# Exploring a nanobody interface with FRMPD2

The target is human FERM and PDZ domain-containing protein 2 (FRMPD2).

Target sequence: RDLCVVLLNGQHLEVKCDVESTVGAVFNAVTSFANLEELTYFGLAYMKSKEFFFLDSETRLCKIAPEGWREQPQKTSMNTFTLFLRIKFFVSHYGLLQHSLTRHQFYLQLRKDILEERLYCNEEILLQLGVLALQAEFGNYPKEQVESKPYFHVEDYIPASLIERMTALRVQVEVSEMHRLSSALWGEDAELKFLRVTQQLPEYGVLVHQVFSEKRRPEEEMALGICAKGVIVYEVKNNSRIAMLRFQWRETGKISTYQKKFTITSSVTGKKHTFVTDSAKTSKYLLDLCSAQHGFNAQMG

Starting nanobody: EVQLLESGGGLVQPGGSLRLSCAASGFTFSSYGMSWVRQAPGKGPEWVSGIDTSGGSTYYADSVKGRFTISRDNSKNTLYLQMNSLRAEDTAVYYCARGGSETYWIDEGYFDYRGQGTLVTVSS

Predicted starting complex, target first:
């Protein structure tokens, strides 16, 4: 049986496996191919509704594969099985990462999350990050560059929403000028500065999942951000999210689920905050994710 | 249809022991955390003990720590509670409860299903 694993550099890796193979077996094959040594930060996830859901290593592939994959040993368009290598646990400082290849993977995911608007920040920071990504790839401004002649595609460095607000031409001019005026950085040094900027963002390392309010009619779209520091509750309007509540783990008395419902109880106020998910499986997943992130936080010093 | 059937209750003297069992059917037992909840006559329910999906983590109310041991056998779809050094205040109907809640937390949650219960009476 074949499945596709998408790596953070964009590479699609075909992995051959048995119907009885586990997620862990695929993870080991993929991380070995990628020469990753610091494995504790990574996991395999499937995508549902533009969200990533991490899988336990013991999970059998046949339990999560698309219909027909188990019964059809040859790859077809109807039984394509795709998983994603993603970072599940984000360190508070990139200096805690021992290997340059690990820091490169963090850079790749954070850059992708910025471009795909999973990680938000203001315009000035978006432009700064775009220039840092340019420096990582090209180093200094090209000496033989004709002024105002483009040497990069703006879409590769700046999120679409900012390009729409500023226009592509203005983005091209401003990013080029900032690149021209920037100090010399290249490769890993530029990537480290990218990491330093992104690790300061309020939503750094936050895994966001859609939920709905129990209290409003019709149920209002909300989101939960789950990270090493705790849980963030967002209200979602017009494709943007606004943080409404933040719970550090020490302020959380308990987290519980009931069918499609996910409830956080504050240890400070005793107040319960209940959200509706699309399934009992999703509610259980969110509880398990909170447990994992809480455990990671205890290990981060 | 989810079914939980408790057994093993009875009359026992203070200091004695009992082992409760809970047979589960109608769901994937190994996918749920499980708990024991008890209700003394005229009182509200009290969470007693909980266990994660694999049996790797167990949790106890302060009133029973060191005396009670929760366990599970996922191959038999059965949850157990070993109760030692029983006291009169342990007298209650004991319910097996499926968690719609915590798998790995030290949390007391409400449960979506419970059985009919088994009566434990500790009396001289």
């Amino acid at each position: 049986r074949d499945l596709c694993v998408v790596l953070l550099n964009g590479q699609h890796l075909e992995v051959k496996c048995d119907v009885e193979s586990t997620v862990g077996a695929v993870f080991n094959a993929v991380t070995s191919f990628a020469n990753l040594e610091e494995l504790t930060y990574f996991g395999l996830a499937y995508m549902k509704s533009k969200e990533f859901f991490f899988l336990d290593s013991e999970t059998r592939l046949c339990k999560i594969a698309p219909e027909g994959w188990r019964e059809q040993p040859q790859k077809t368009s109807m039984n394509t099985f795709t998983l994603f290598l993603r970072i599940k646990f984000f360190v508070s400082h990139y200096g805690l990462l021992q290997h340059s290849l690990t820091r490169h993977q963090f850079y790749l995911q954070l850059r992708k999350d910025i471009l795909e608007e999973r990680l938000y920040c203001n315009e000035e920071i978006l432009l700064q990050l775009g220039v840092l990504a340019l420096q990582a790839e090209f180093g200094n401004y090209p000496k033989e560059q004709v002024e105002s002649k483009p040497y990069f595609h703006v879409e590769d460095y700046i999120p679409a929403s900012l390009i729409e607000r500023m226009t592509a031409l203005r983005v091209q001019v401003e990013v080029s000028e900032m690149h021209r005026l920037s100090s010399a950085l290249w490769g890993e040094d530029a990537e480290l500065k990218f990491l330093r900027v992104t690790q300061q963002l309020p939503e750094y390392g936050v895994l966001v999942h859609q939920v709905f309010s129990e209290k409003r009619r019709p149920e209002e779209e909300m989101a939960l951000g789950i990270c090493a520091k705790g849980v963030i509750v967002y209200e979602v309007k017009n494709n943007s999210r606004i943080a409404m509540l933040r719970f550090q783990w020490r302020e959380t008395g308990k987290i519980s689920t009931y069918q499609k419902k996910f409830t956080i109880t504050s240890s400070v106020t005793g107040k319960k905050h209940t959200f509706v998910t699309d399934s009992a499986k999703t509610s259980k997943y969110l509880l398990d994710l909170c447990s994992a992130q809480h455990g990671f936080n205890a290990q981060m010093g | 249809e989810v079914q939980l059937l408790e057994s093993g209750g009875g009359l026992v003297q203070p200091g004695g022991s009992l082992r409760l069992s809970c047979a589960a059917s109608g769901f994937t037992f190994s996918s749920y955390g499980m708990s024991w909840v008890r209700q003394a006559p005229g009182k509200g329910p009290e969470w007693v003990s909980g266990i994660d999906t694999s049996g790797g983590s167990t949790y106890y109310a302060d009133s029973v720590k060191g005396r009670f041991t929760i366990s599970r056998d996922n191959s038999k779809n059965t949850l157990y509670l070993q109760m030692n050094s029983l006291r009169a205040e342990d007298t209650a109907v004991y319910y097996c409860a499926r968690g719609g809640s915590e798998t790995y937390w030290i949390d007391e949650g409400y449960f979506d299903y419970r059985g009919q219960g088994t009566l434990v009476t500790v009396s001289s």

The target site combines a strand running from Gly253 to Tyr258, a helical surface from Lys284 to His294, and nearby strand and loop residues, including Asp56, Glu58 and Trp249. Numbering is sequential along each chain, with no antibody scheme applied.

All structures and outcomes here are predictions, with no binding measurements behind them. Each candidate is built from the best design so far, called the parent, and compared with it. The first parent is the starting nanobody, which has no reliable pose on the target.

## Candidate 1

What happens with Gly99→Glu and Trp105→Tyr in the binder's CDR3, where neither old residue has known contacts?

Result: The pair is predicted to make no difference. The nanobody still lacks a reliable pose, and the parent stays.

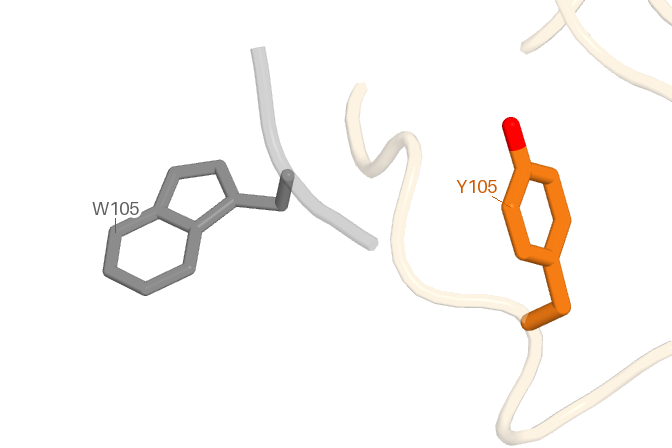
Trp105→Tyr is overlaid with the old side chain gray and the new orange; target residues, blue in close-ups, are too distant to appear. In every panel, a dashed line is a polar contact in that particular model; only those that persist from model to model count as bonds in the text.

## Candidate 2

What if Trp105→Tyr comes with Ser35→His in CDR1 and Asp62→Arg in the framework, all without established contacts?

Result: The predicted effect is neutral. Placement remains uncertain, and nothing is kept.

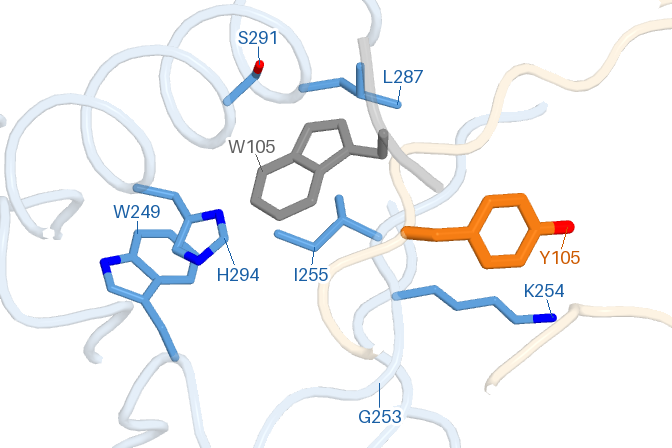
Trp105→Tyr is shown with target residues including Trp249, Lys254 and His294.

## Candidate 3

How do Ser101→Tyr, Thr103→Lys and Asp112→Ile affect the still unplaced CDR3?

Result: The design is predicted to fare as poorly as the parent, which stays. There are no trustworthy contacts to interpret.

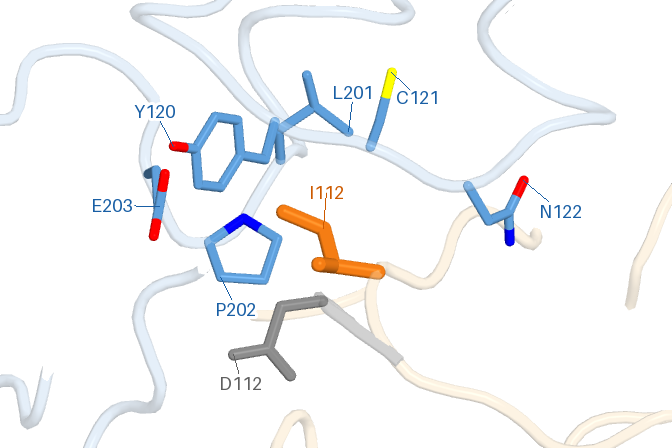
Asp112→Ile is overlaid near target residues including Tyr120, Leu201 and Glu203.

## Candidate 4

What about Gly100→Phe, Tyr104→Ser and Glu108→Gln, also CDR3 positions without known partners?

Result: These changes are predicted to be neither helpful nor harmful. No dependable pose emerges, and they are dropped.

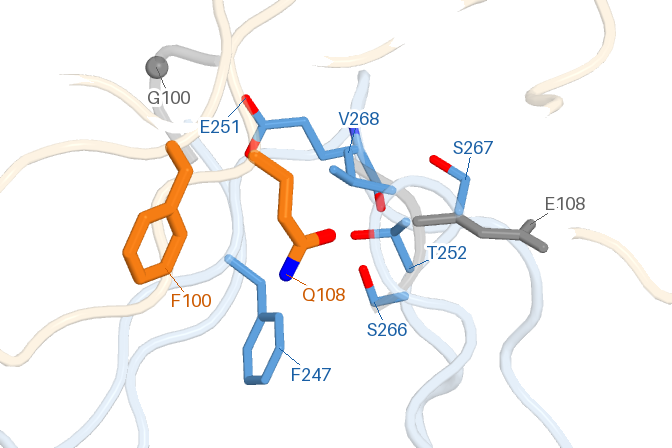
Glu108→Gln and Gly100→Phe are overlaid near target residues including Phe247, Glu251 and Ser267.

## Candidate 5

What follows when Gly33→Trp in CDR1 joins Asp62→Arg and Trp105→Tyr, again with no prior contacts to go on?

Result: The combination is predicted to be helpful and becomes the parent. Trp33 rests against target Tyr258, Tyr105 lies against target Lys254, and Arg62 forms salt bridges with target Asp56 and Glu58.

A positive side chain plausibly suits that acidic pair better than aspartate does. Yet candidate 2 also has Arg62 and Tyr105, so Trp33 may help here, or His35 may interfere there.

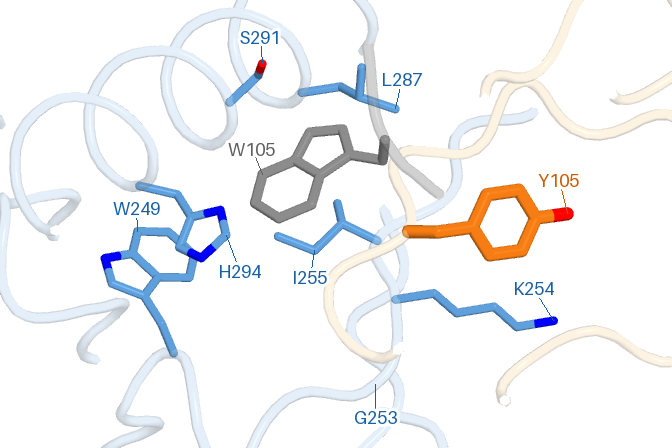
Trp105→Tyr is shown with target residues including Gly253, Lys254 and Ile255.

## Candidate 6

Binder Trp33 touches target Tyr258, while Ser54 in CDR2 has no consistent partner. What do Trp33→Gly and Ser54→Glu do?

Result: They are predicted to be strongly helpful, and both carry forward. Neither new residue holds a steady target contact, so contacts do not explain the gain. Losing the bulky ring might ease the fit, but the two changes cannot be separated.

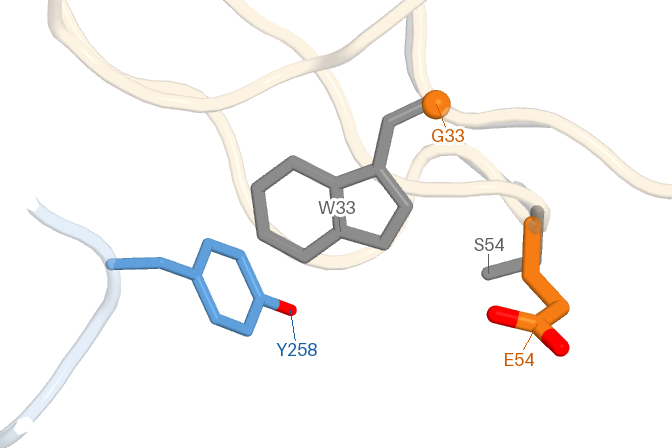
Trp33→Gly and Ser54→Glu are shown with target Tyr258.

## Candidate 7

What comes of framework Lys65→Glu with Asp112→Glu and Tyr113→His in CDR3, where no old residue steadily touches the target?

Result: The set is predicted to be very harmful and is discarded. The reliable pose is lost, perhaps through an indirect effect on loop shape or surface charge.

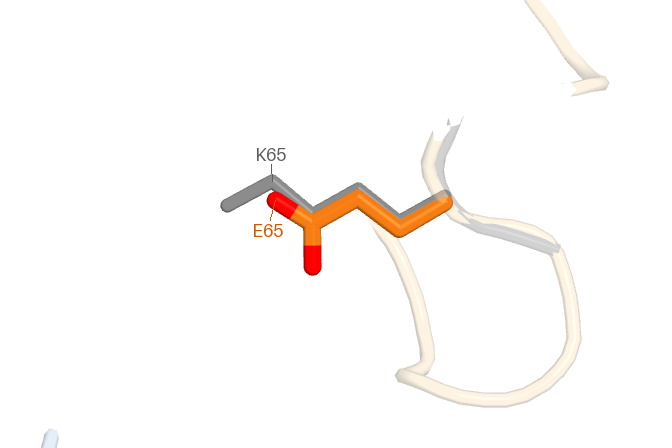
Lys65→Glu is overlaid, with no target residue near enough to draw.

## Candidate 8

What if Tyr113→His is paired with Gly100→His, at another CDR3 position lacking a regular partner?

Result: This too is predicted to be very harmful, leaving no dependable pose, and the parent stays. Glycine permits tight spaces and backbone angles that histidine may not, which could matter for this loop.

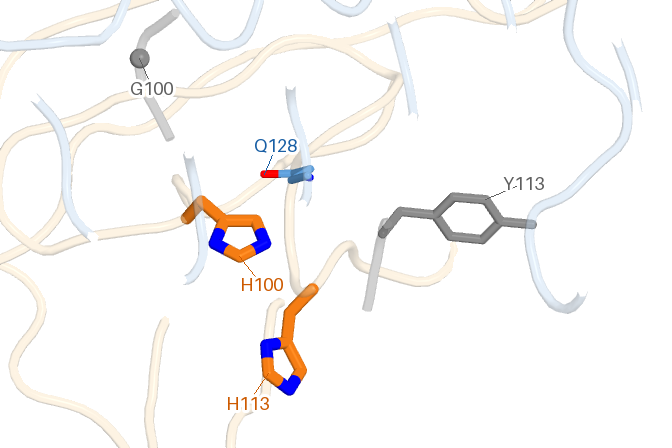
Gly100→His and Tyr113→His are overlaid, with target Gln128 drawn.

## Candidate 9

How do Lys65→Glu, Gly100→His and Tyr113→His behave together, given that none replaces a steady contact?

Result: The trio is predicted to be strongly harmful and is rejected. The nanobody shifts on the target, while the new residues find no lasting partners. An indirect effect seems likely.

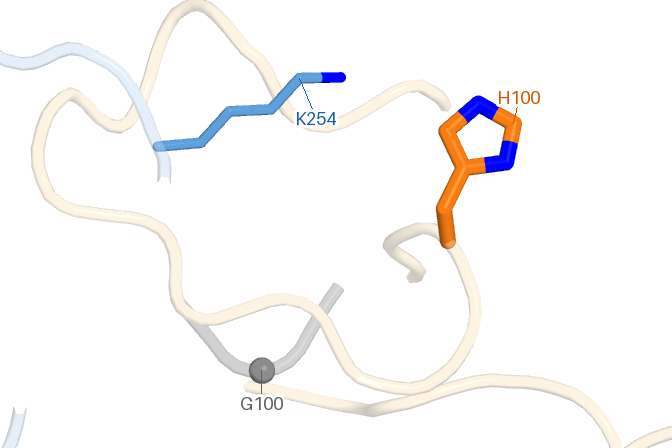
Gly100→His is overlaid near target Lys254.

## Candidate 10

Asp52 in CDR2 only grazes target Tyr258. What does Asp52→Tyr do alongside Tyr113→His, at a position with no steady contact?

Result: The pair is predicted to be harmless but brings no clear gain, so the parent stays. Tyr52 settles against target Tyr258, and His113 remains unengaged. An added aromatic contact need not improve a design, and His113 appears tolerable in this setting.

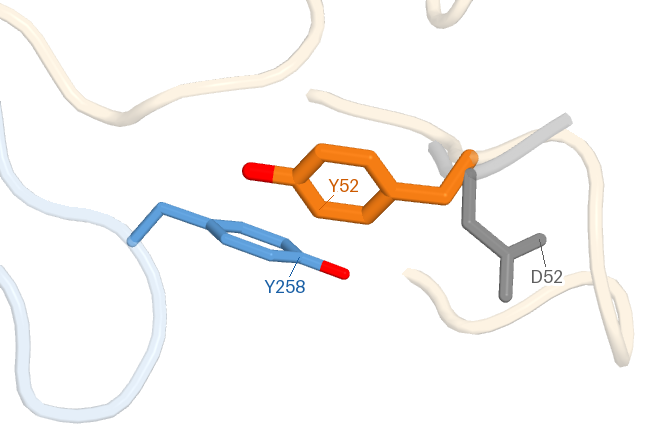
Asp52→Tyr is shown with target Tyr258.

## Candidate 11

What happens with Glu54→Ser, Gly100→Thr and Tyr113→His, all at binder positions without persistent contacts?

Result: The changes are predicted to be probably harmful and are not kept. Thr100 gains contact with target Tyr258, while the other two gain none. Losing glycine's flexibility or glutamate's charge may outweigh that contact.

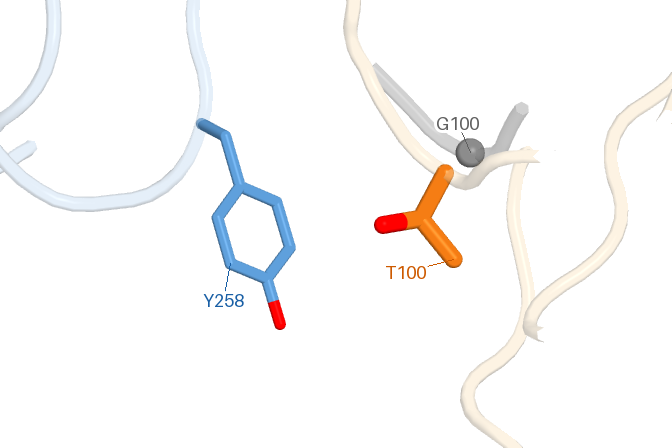
Gly100→Thr is shown with target Tyr258.

## Candidate 12

Tyr59 in CDR2 brushes target Tyr258 and Gln259, while binder Tyr113 has no steady partner. How does Tyr59→Trp fare with Tyr113→His?

Result: The pair is predicted to be helpful, and both changes enter the parent. Trp59 packs against target Tyr258, while His113 stays out of regular contact. The broader indole ring plausibly covers that tyrosine better, although it is never tested alone.

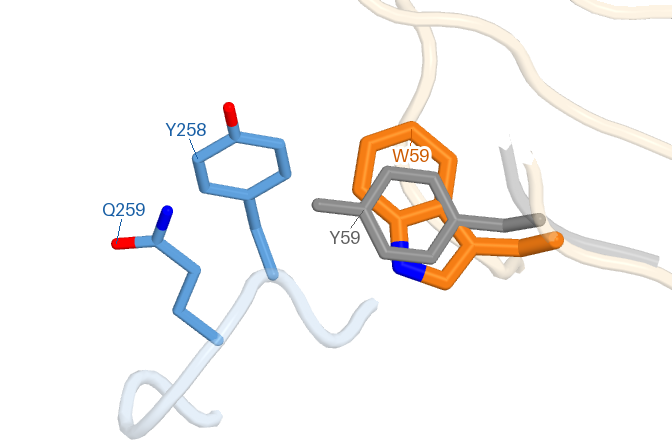
Tyr59→Trp is shown with target Tyr258 and Gln259.

## Candidate 13

What if Trp59→Tyr swaps the ring touching target Tyr258, while Arg98→Lys alters a CDR3 residue with no stable target contact?

Result: This is predicted to be very harmful, and the parent stays. The pose becomes unreliable. Earlier designs hold a pose with Tyr59, which suggests that Arg98 may support the base of CDR3 in a way lysine cannot.

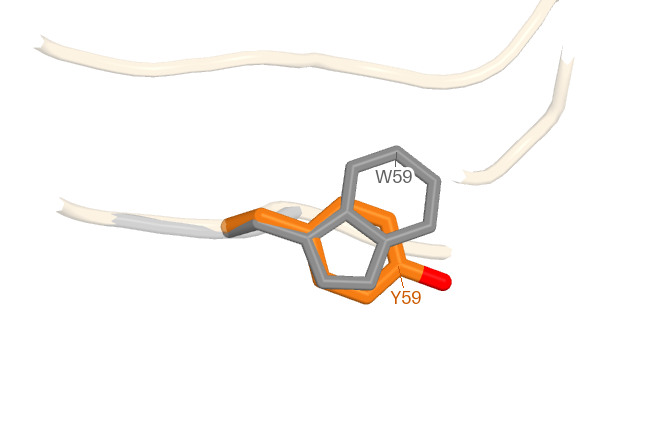
Trp59→Tyr is overlaid, with no target residue within drawing range.

## Candidate 14

What happens when Trp59→Tyr and Arg98→Lys are joined by Gly100→Ser, with only Trp59 previously in steady contact?

Result: Again the combination is predicted to be very harmful and is dropped. Serine does not restore a trustworthy pose, and its own effect cannot be isolated.

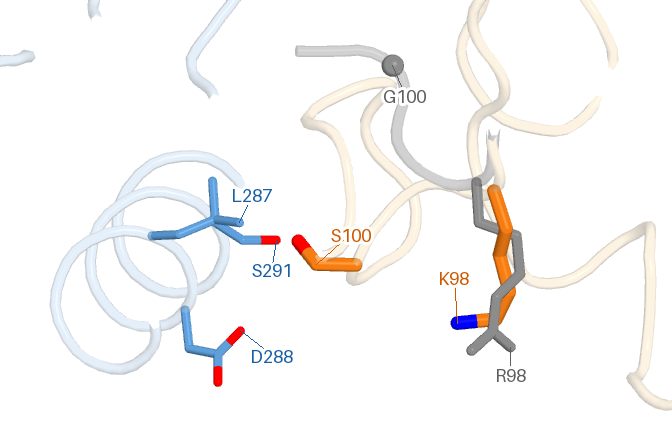
Gly100→Ser and Arg98→Lys are overlaid near target Leu287, Asp288 and Ser291.

## Which design comes out best?

Candidate 12 is predicted to be far better than the start and has a confidently modelled interface. It carries Ser54→Glu, Tyr59→Trp, Asp62→Arg, Trp105→Tyr and Tyr113→His.

Final sequence: EVQLLESGGGLVQPGGSLRLSCAASGFTFSSYGMSWVRQAPGKGPEWVSGIDTEGGSTWYARSVKGRFTISRDNSKNTLYLQMNSLRAEDTAVYYCARGGSETYYIDEGYFDHRGQGTLVTVSS

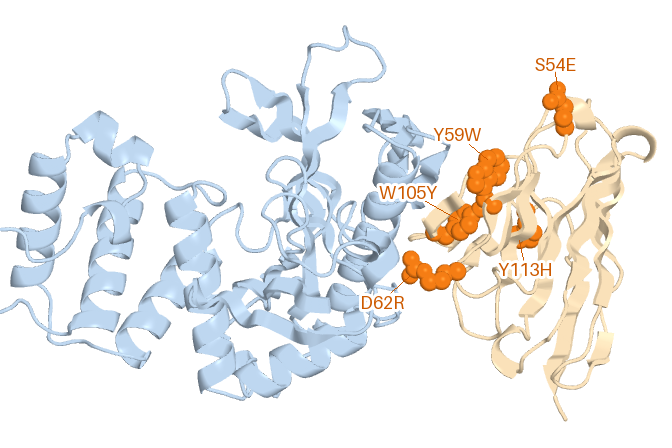
The final complex shows the target in pale blue and the binder in pale orange, with changed side chains as orange spheres.

## What does this target want from a binder?

The predictions favor a CDR3 that pairs with the target strand through backbone hydrogen bonds: binder Glu102 with Thr257, Tyr104 with Ile255, and Ile106 and Asp107 with Gly253.

Side chains complete the fit. Acidic Glu102 forms a salt bridge with target Lys284, despite nearby Asp288, and Thr103 hydrogen-bonds to target Ser256. Aromatic Tyr104 covers target Leu287, Ser291 and His294, hydrogen-bonding to the last. Hydrophobic Ile106 nestles against target Trp249, Thr252, Ile255 and His294, while Tyr105 and Tyr110 both meet target Lys254.

Outside CDR3, the models favor a large aromatic at binder position 59 for target Tyr258, and a positive charge at 62 for target Asp56 and Glu58. They also prefer Gly33 with Glu54 over Trp33 with Ser54.

The predictions argue against replacing binder Arg98, enlarging Gly100 or making Lys65 acidic, although each warning rests on combined changes. Residues without steady target contacts may still hold the binding loops in shape.